Fitting an antibody to a charged patch on a Ner DNA-binding domain

Glutamate and arginine side chains crowd this site, spread over helices and the loops beside them. A binder has to offer partners to both kinds of charge, and to any exposed backbone it covers, while packing closely enough to repay the cost of displacing water. The target is a Ner winged helix-turn-helix DNA-binding domain-containing protein from Rhodobacterales, and the binder is an antibody Fv. All structures and binding effects described here come from computation rather than experiment.

Target sequence: MLDQNRHKEIKRRLRECGTSITQIARDIGKDQSTVTIVSQGHRKSDPIQRAIAERLGTTAEALFPERYKEENG

Starting antibody: VH: EVQLVESGGGLVQPGGSLRLSCAASGYTFTDYFMNWVRQAPGKGLEWVGMIKPKSLITRYNQKFKDRFTISVDKSKNTLYLQMNSLRAEDTAVYYCARLEKLGKVLVILYWGQGTLVTVSS VL: DIQMTQSPSSLSASVGDRVTITCRASKTINNDLAWYQQKPGKAPKLLIYSASRLQSGVPSRFSGSGSGTDFTLTISSLQPEDFATYYCQQYYLPPYTFGQGTKVEIK

Predicted structure:
Amino acid sequence: MLDQNRHKEIKRRLRECGTSITQIARDIGKDQSTVTIVSQGHRKSDPIQRAIAERLGTTAEALFPERYKEENG
Amino acid sequence: EVQLVESGGGLVQPGGSLRLSCAASGYTFTDYFMNWVRQAPGKGLEWVGMIKPKSLITRYNQKFKDRFTISVDKSKNTLYLQMNSLRAEDTAVYYCARLEKLGKVLVILYWGQGTLVTVSS
Amino acid sequence: DIQMTQSPSSLSASVGDRVTITCRASKTINNDLAWYQQKPGKAPKLLIYSASRLQSGVPSRFSGSGSGTDFTLTISSLQPEDFATYYCQQYYLPPYTFGQGTKVEIK
């Protein structure tokens, strides 16, 4: 699901935590654009979603609930 | 049984330094975010920061970032809080606490007993 | 930072009373809210997470509700062991922040 408001909020939360999408991409060996499009909702990637969630102190299931709905109650 | 035991509290002068320890047992230490939370006497709870020992991802309450450092020693299953340039307002009980996955969220579930730091002349 | 404001700061109630404590966030935190109970000289104990989910081992007289910015903890029938201070805490955005606490006294 495209969610530009969530994407903007993720960027803001990462900045408040002293990191960024660019830094996450560097940490996990991906292009910044790849992490960005996953955050925006144009692409799904479990490893990238978990990397973002870990830096925000939450789970991928909580941050991207529409991408995991069959696995959790 | 998950157990968290803080130590290292005591009396320290303003401007001084102190390192707190939290000995963890009963679980795989590297798998969970560990937190420091403090409580001044008669006051509420204040989050200091957290670290995940495996990844060393660290987050601080920015209020403390220039004076406090959170670290771990994975070989000893121990969390540390290094506190520098201490002030009277840093007087508090300091708790270590572990995040737990409950449903889809990460929430503090396990707490130590706390260790008291008193900053006084 | 997201400020959490609890109301009231303290209250006195009789055993059997319904007690309601409110918590307001300065910004939306969706459902990323926990409630803790703390007794004198003890560490906090988790009661409620995700605004309304009861933690294992917590008596069913405790319940939570709300979303967004306004949240409520309810004790449906106050018991003598419920004498404690209660804190809400948001975990939506670091720094995680707690309400100032609500002291519940039993008369």

The prefixes H: and L: mark the antibody's heavy and light chains, each numbered sequentially, and residues without a prefix belong to the target. Each round makes one mutation in the template, the best design so far.

In the starting model, H:Phe33, H:Lys52 and H:Ile57 gather around Glu54, while H:Arg59 hydrogen-bonds to the backbone of Arg55. CDR-H3 lies along Thr58, Thr59, Glu61 and Ala62, and CDR-L3 meets Glu9, Arg13, Glu16 and Cys17.

Round 1 makes H:I57F in CDR-H2, and predicted affinity decreases sharply. The isoleucine packs against Glu54 and Arg55, whereas the phenylalanine variant cannot be placed reliably on the target. Both side chains are hydrophobic, so the broad, rigid ring may simply be the wrong shape.

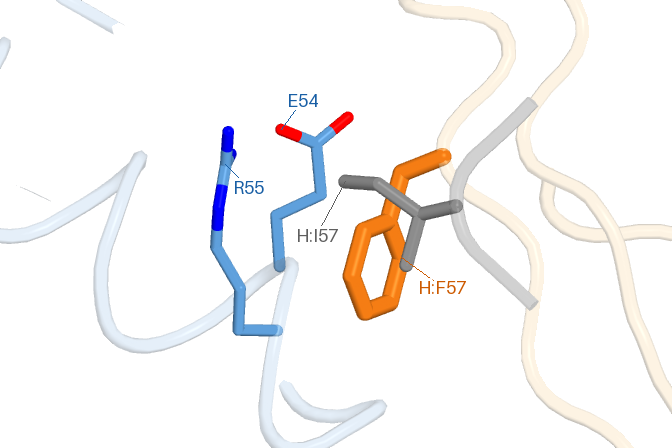
H:I57F beside Glu54 and Arg55, with the old side chain in gray, the new one in orange and target residues in blue. Dashes in these pictures mark polar contacts in a single prediction; the text follows the consensus of the predictions, so the two can differ.

With H:F33S in CDR-H1, round 2 gives a variant predicted to bind far worse. The phenylalanine rests against Glu54, and with serine no dependable complex emerges. Such a small polar group probably leaves bare the surface that the ring covers.

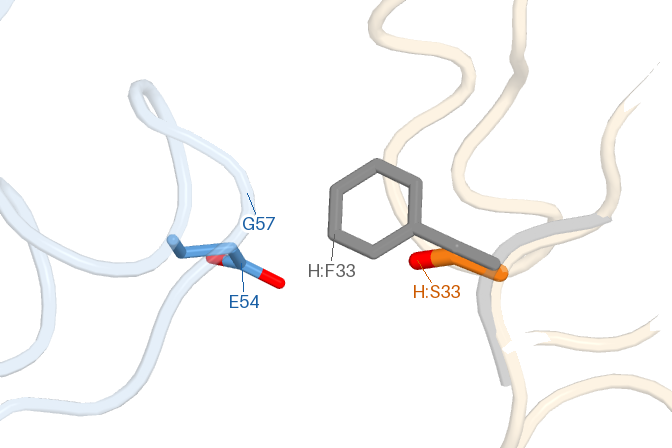
H:F33S near Glu54 and Gly57, with the variant overlaid on the template's pose.

Round 3 tries L:Y92F in CDR-L3, and predicted affinity decreases steeply. The tyrosine hydrogen-bonds to Glu9, packs against Glu9 and Arg13, and bonds to Arg13 through its own backbone. Phenylalanine lacks only the hydroxyl, yet its binding mode is uncertain, which suggests that the bond to Glu9 matters greatly.

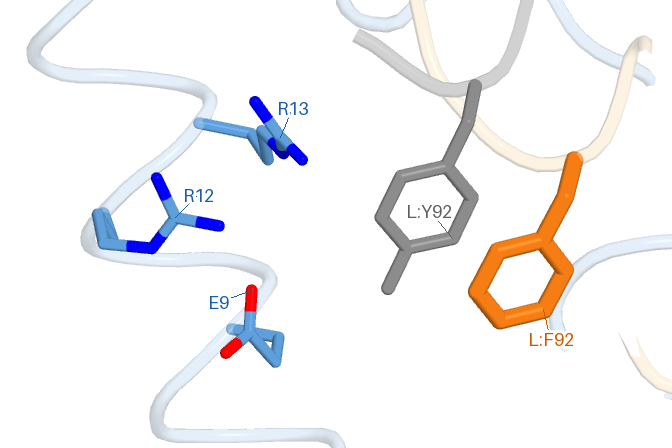
L:Y92F with Glu9, Arg12 and Arg13.

The mutation in round 4 is H:F33V, which is predicted to bind much worse. Valine is nonpolar, like the phenylalanine that touches Glu54, but yields no trustworthy pose. Hydrophobicity without reach seems insufficient here.

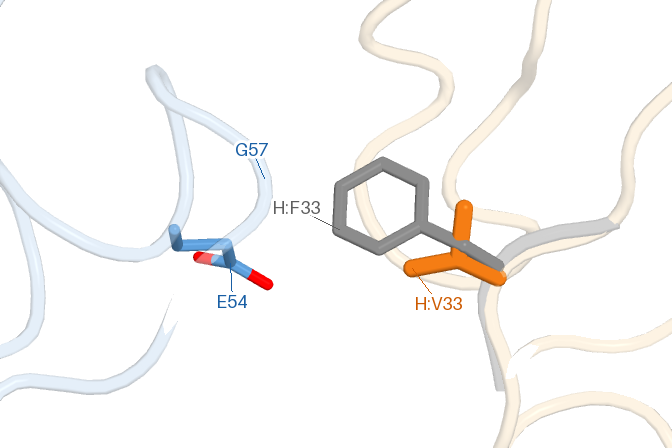
H:F33V near Glu54 and Gly57, superimposed on the template's pose.

Round 5 introduces H:T30S in CDR-H1, and predicted affinity increases. The mutation removes a methyl group and keeps the hydroxyl. Neither residue makes lasting contact with the target, so the contacts do not explain the gain. This variant becomes the template.

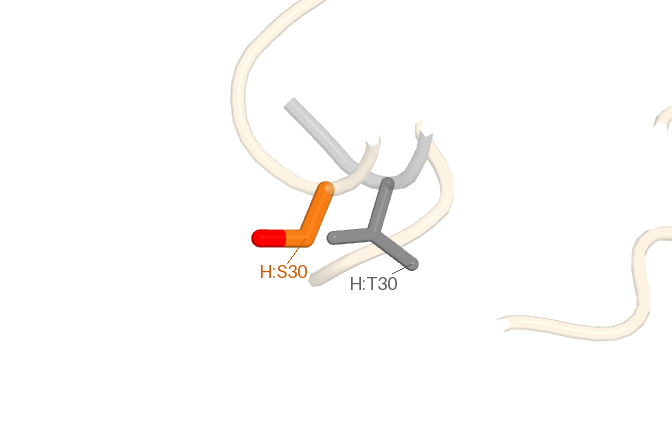
H:T30S, with no target residue near enough to be drawn.

After L:Y92G in round 6, the antibody is predicted to bind far worse. Glycine removes the side chain that meets Glu9 and Arg13, and the model finds no convincing placement. Added flexibility in the loop may compound the loss.

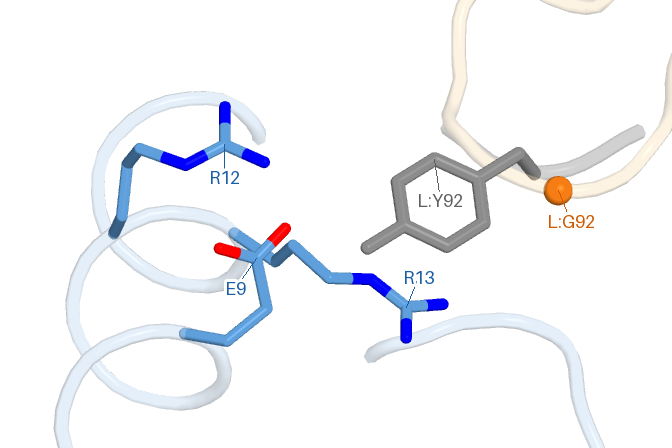
L:Y92G with Glu9, Arg12 and Arg13.

Round 7 makes H:I57Q, with a large decrease in predicted affinity. An amide might seem suited to Glu54 and Arg55, but the isoleucine's packing gives way to an unresolved binding mode. Together with round 1, this points to a preference for a compact aliphatic group.

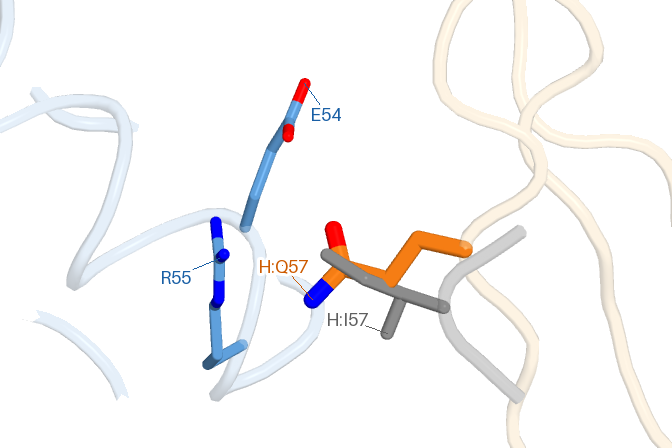
H:I57Q beside Glu54 and Arg55.

In round 8, the H:F33W variant is predicted to bind worse. Tryptophan keeps the contact with Glu54 and also reaches Gly57, but H:Lys52 stops packing against Glu54. The larger ring may crowd its neighbor, although it costs less than the small replacements do.

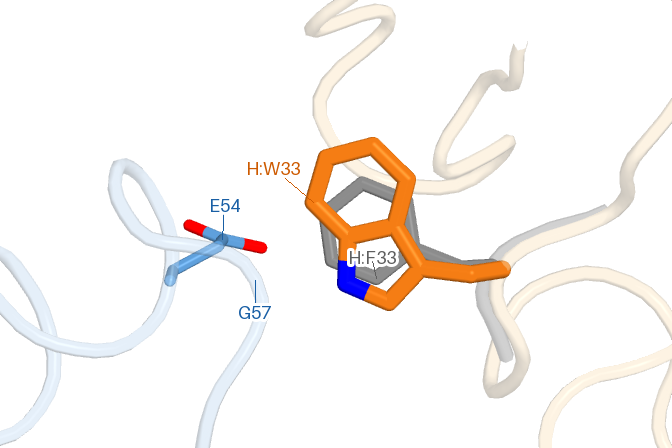
H:F33W with Glu54 and Gly57.

Round 9 places L:L93R in CDR-L3, and predicted affinity decreases greatly. The leucine packs against Arg13 and Glu16. Arginine keeps the Glu16 contact and adds a salt bridge there, but leaves Arg13 and brings its positive charge close to Arg12. L:Tyr92 also loses its packing on Arg13, and L:Tyr96 loses a hydrogen bond to the Gly57 backbone. Repulsion and disturbed neighbors apparently outweigh the new ion pair.

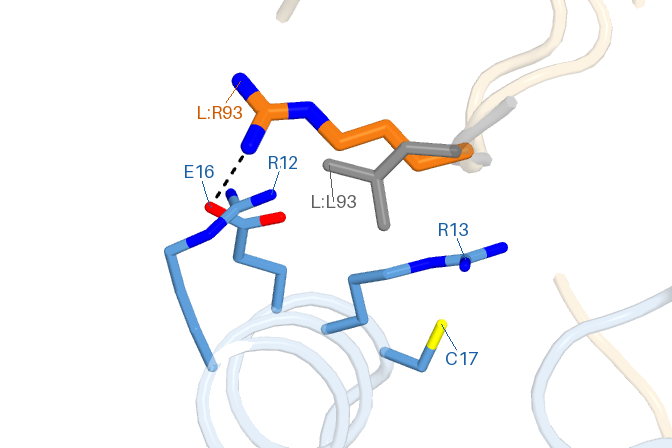
L:L93R among Arg12, Arg13, Glu16 and Cys17.

Round 10 tests H:L106V in CDR-H3, which is predicted to bind far worse. The leucine lies against Thr58 and Thr59, while the valine variant has no well-defined pose. One carbon shorter and branched nearer the backbone, valine may fall short of the threonines.

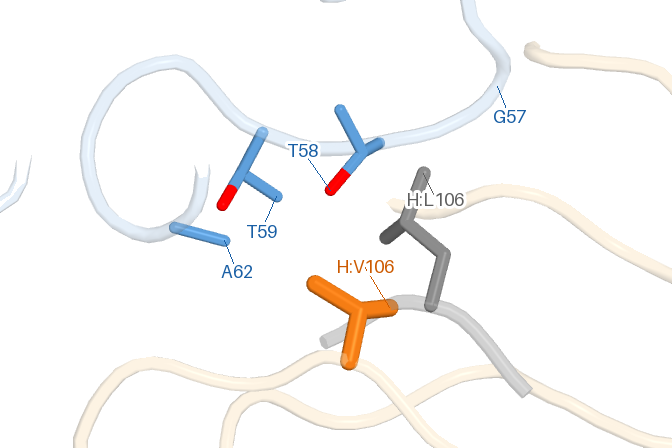
H:L106V with Gly57, Thr58, Thr59 and Ala62.

With L:Y92P in round 11, predicted affinity decreases sharply. Proline cannot reproduce the tyrosine's ring packing or its bond to Glu9, and it constrains a backbone that bonds to Arg13. No reliable complex results.

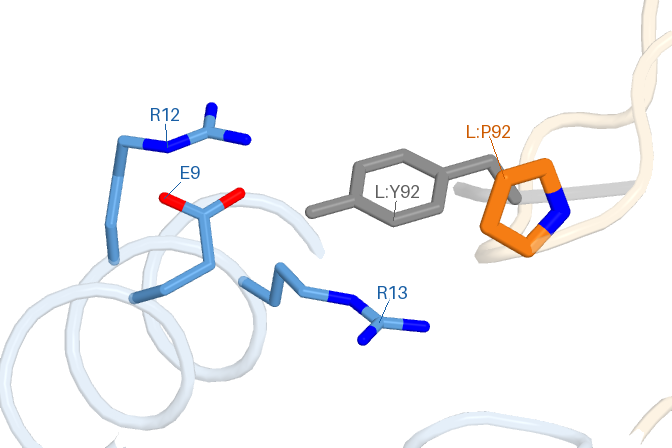
L:Y92P near Glu9, Arg12 and Arg13, overlaid on the template's pose.

Round 12 brings H:F33N, and the variant is predicted to bind much worse. Asparagine could in principle hydrogen-bond to Glu54, yet the antibody's position becomes uncertain. Like serine and valine, it probably offers too little surface to replace the ring.

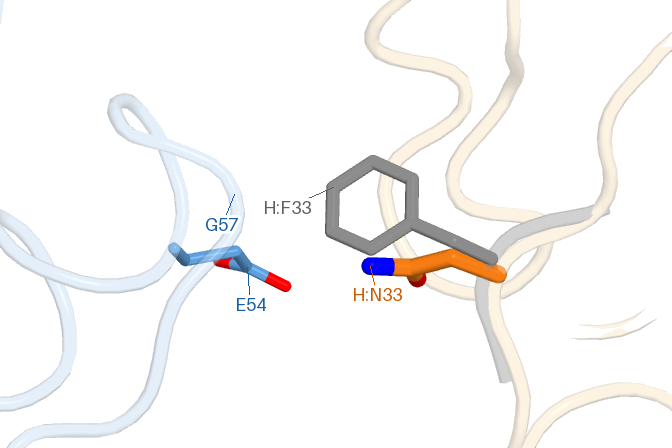
H:F33N near Glu54 and Gly57, superimposed on the template's pose.

Round 13 makes H:K104R in CDR-H3, and predicted affinity increases. The lysine packs against Glu61 and Ala62 and bonds to Thr59 through its own backbone. Arginine preserves all of this, adds hydrogen bonds to the backbone of Glu61, Pro65 and Tyr68, and forms a salt bridge with Glu70. The charge is unchanged, so the gain likely comes from the longer reach and flat array of donors that let a guanidinium group engage several oxygens at once. The mutation joins H:T30S in the template.

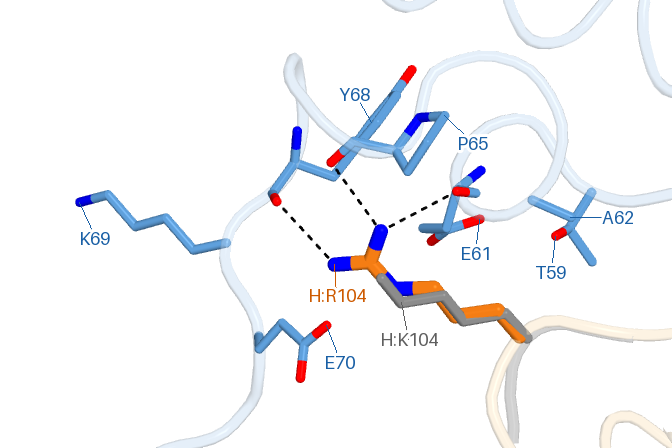
H:K104R with Thr59, Glu61, Ala62, Pro65, Tyr68 and Glu70.

The round 14 mutation, H:L106Q, is predicted to bind far worse. Glutamine has the length to reach Thr58 and Thr59, but no credible pose replaces the leucine's packing. Burying an amide without good partners could be the cost.

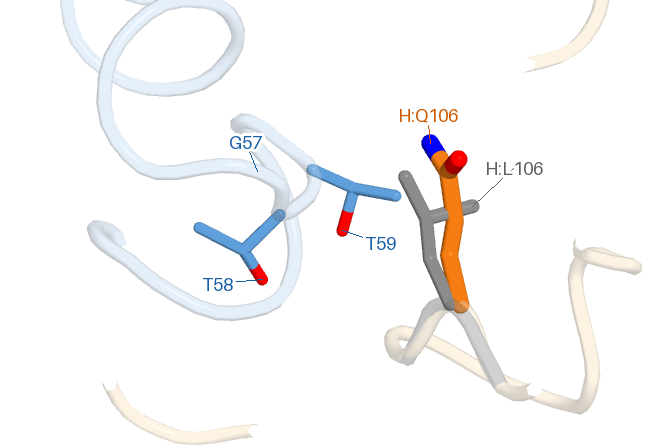
H:L106Q near Gly57, Thr58 and Thr59, overlaid on the template's pose.

Round 15 tries H:L106H, and predicted affinity decreases steeply. With a flat, polar ring replacing the leucine that touches the threonines, the binding mode is again unclear. The three substitutions together suggest that both leucine's shape and its nonpolar character count.

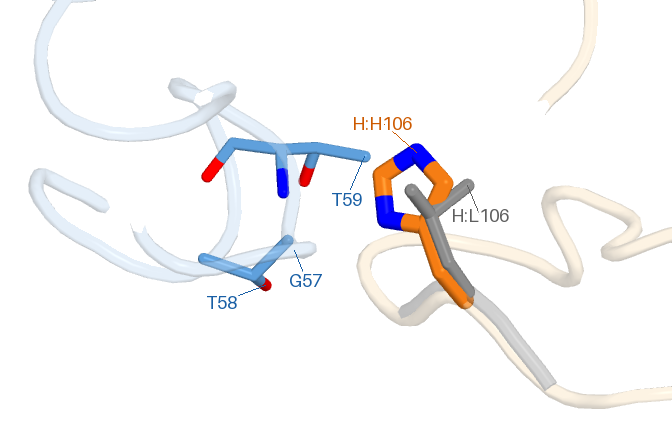
H:L106H near Gly57, Thr58 and Thr59, superimposed on the template's pose.

In round 16, L:P95F in CDR-L3 is predicted to bind better. The proline has no persistent target contact, whereas phenylalanine packs against Glu16 and Cys17, and the adjacent L:Pro94 gains a contact with Leu56. The ring probably covers unused surface, and removing a proline may also let the loop settle closer. This variant becomes the template.

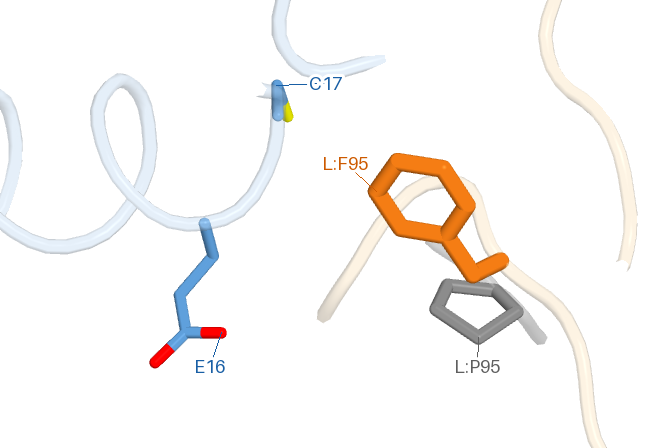
L:P95F with Glu16 and Cys17.

The best design overall carries H:T30S, H:K104R and L:P95F, and is predicted to bind far better than the starting antibody. Its modelled interface is well defined. H:Arg104 keeps its bonds to the target backbone and packs against Pro65, though the Glu70 salt bridge does not persist.

Final antibody: VH: EVQLVESGGGLVQPGGSLRLSCAASGYTFSDYFMNWVRQAPGKGLEWVGMIKPKSLITRYNQKFKDRFTISVDKSKNTLYLQMNSLRAEDTAVYYCARLEKLGRVLVILYWGQGTLVTVSS VL: DIQMTQSPSSLSASVGDRVTITCRASKTINNDLAWYQQKPGKAPKLLIYSASRLQSGVPSRFSGSGSGTDFTLTISSLQPEDFATYYCQQYYLPFYTFGQGTKVEIK

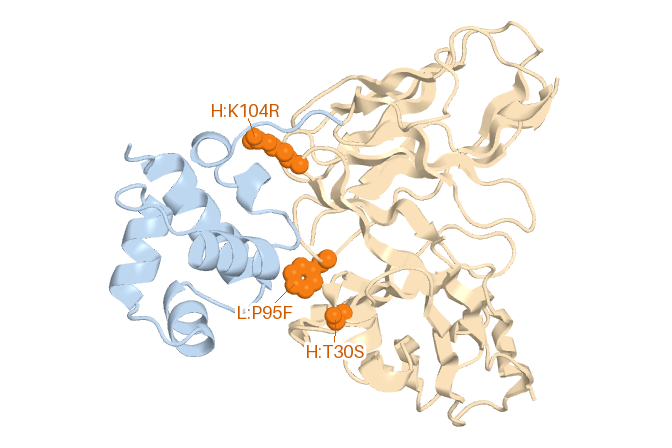
The whole final complex, with the target in pale blue, the antibody in pale orange and the side chains at H:T30S, H:K104R and L:P95F as orange spheres.

Against this target, the predictions favor closely fitted nonpolar groups supported by well-placed polar ones. Around Glu54 and Arg55, they favor phenylalanine at H:33 and isoleucine at H:57. Leucine at H:106 suits Thr58 and Thr59, and arginine at H:104 suits the exposed backbone from Glu61 to Tyr68. On the light chain, they favor tyrosine with its hydroxyl at L:92 for Glu9, leucine at L:93 for Arg13 and Glu16, and phenylalanine at L:95 for Glu16 and Cys17. Serine is preferred to threonine at H:30, for reasons the contacts leave open.

The model also includes salt bridges from H:Lys52 to Glu54 and from H:Lys101 to Glu61, and hydrogen bonds from H:Ser55 to Glu54 and from H:Arg59 to the Arg55 backbone, although no round tests these positions. The predictions argue against shrinking or enlarging the fitted side chains at H:33, H:57 and H:106, making them polar, removing the hydroxyl at L:92, or placing a positive charge at L:93, close to Arg12.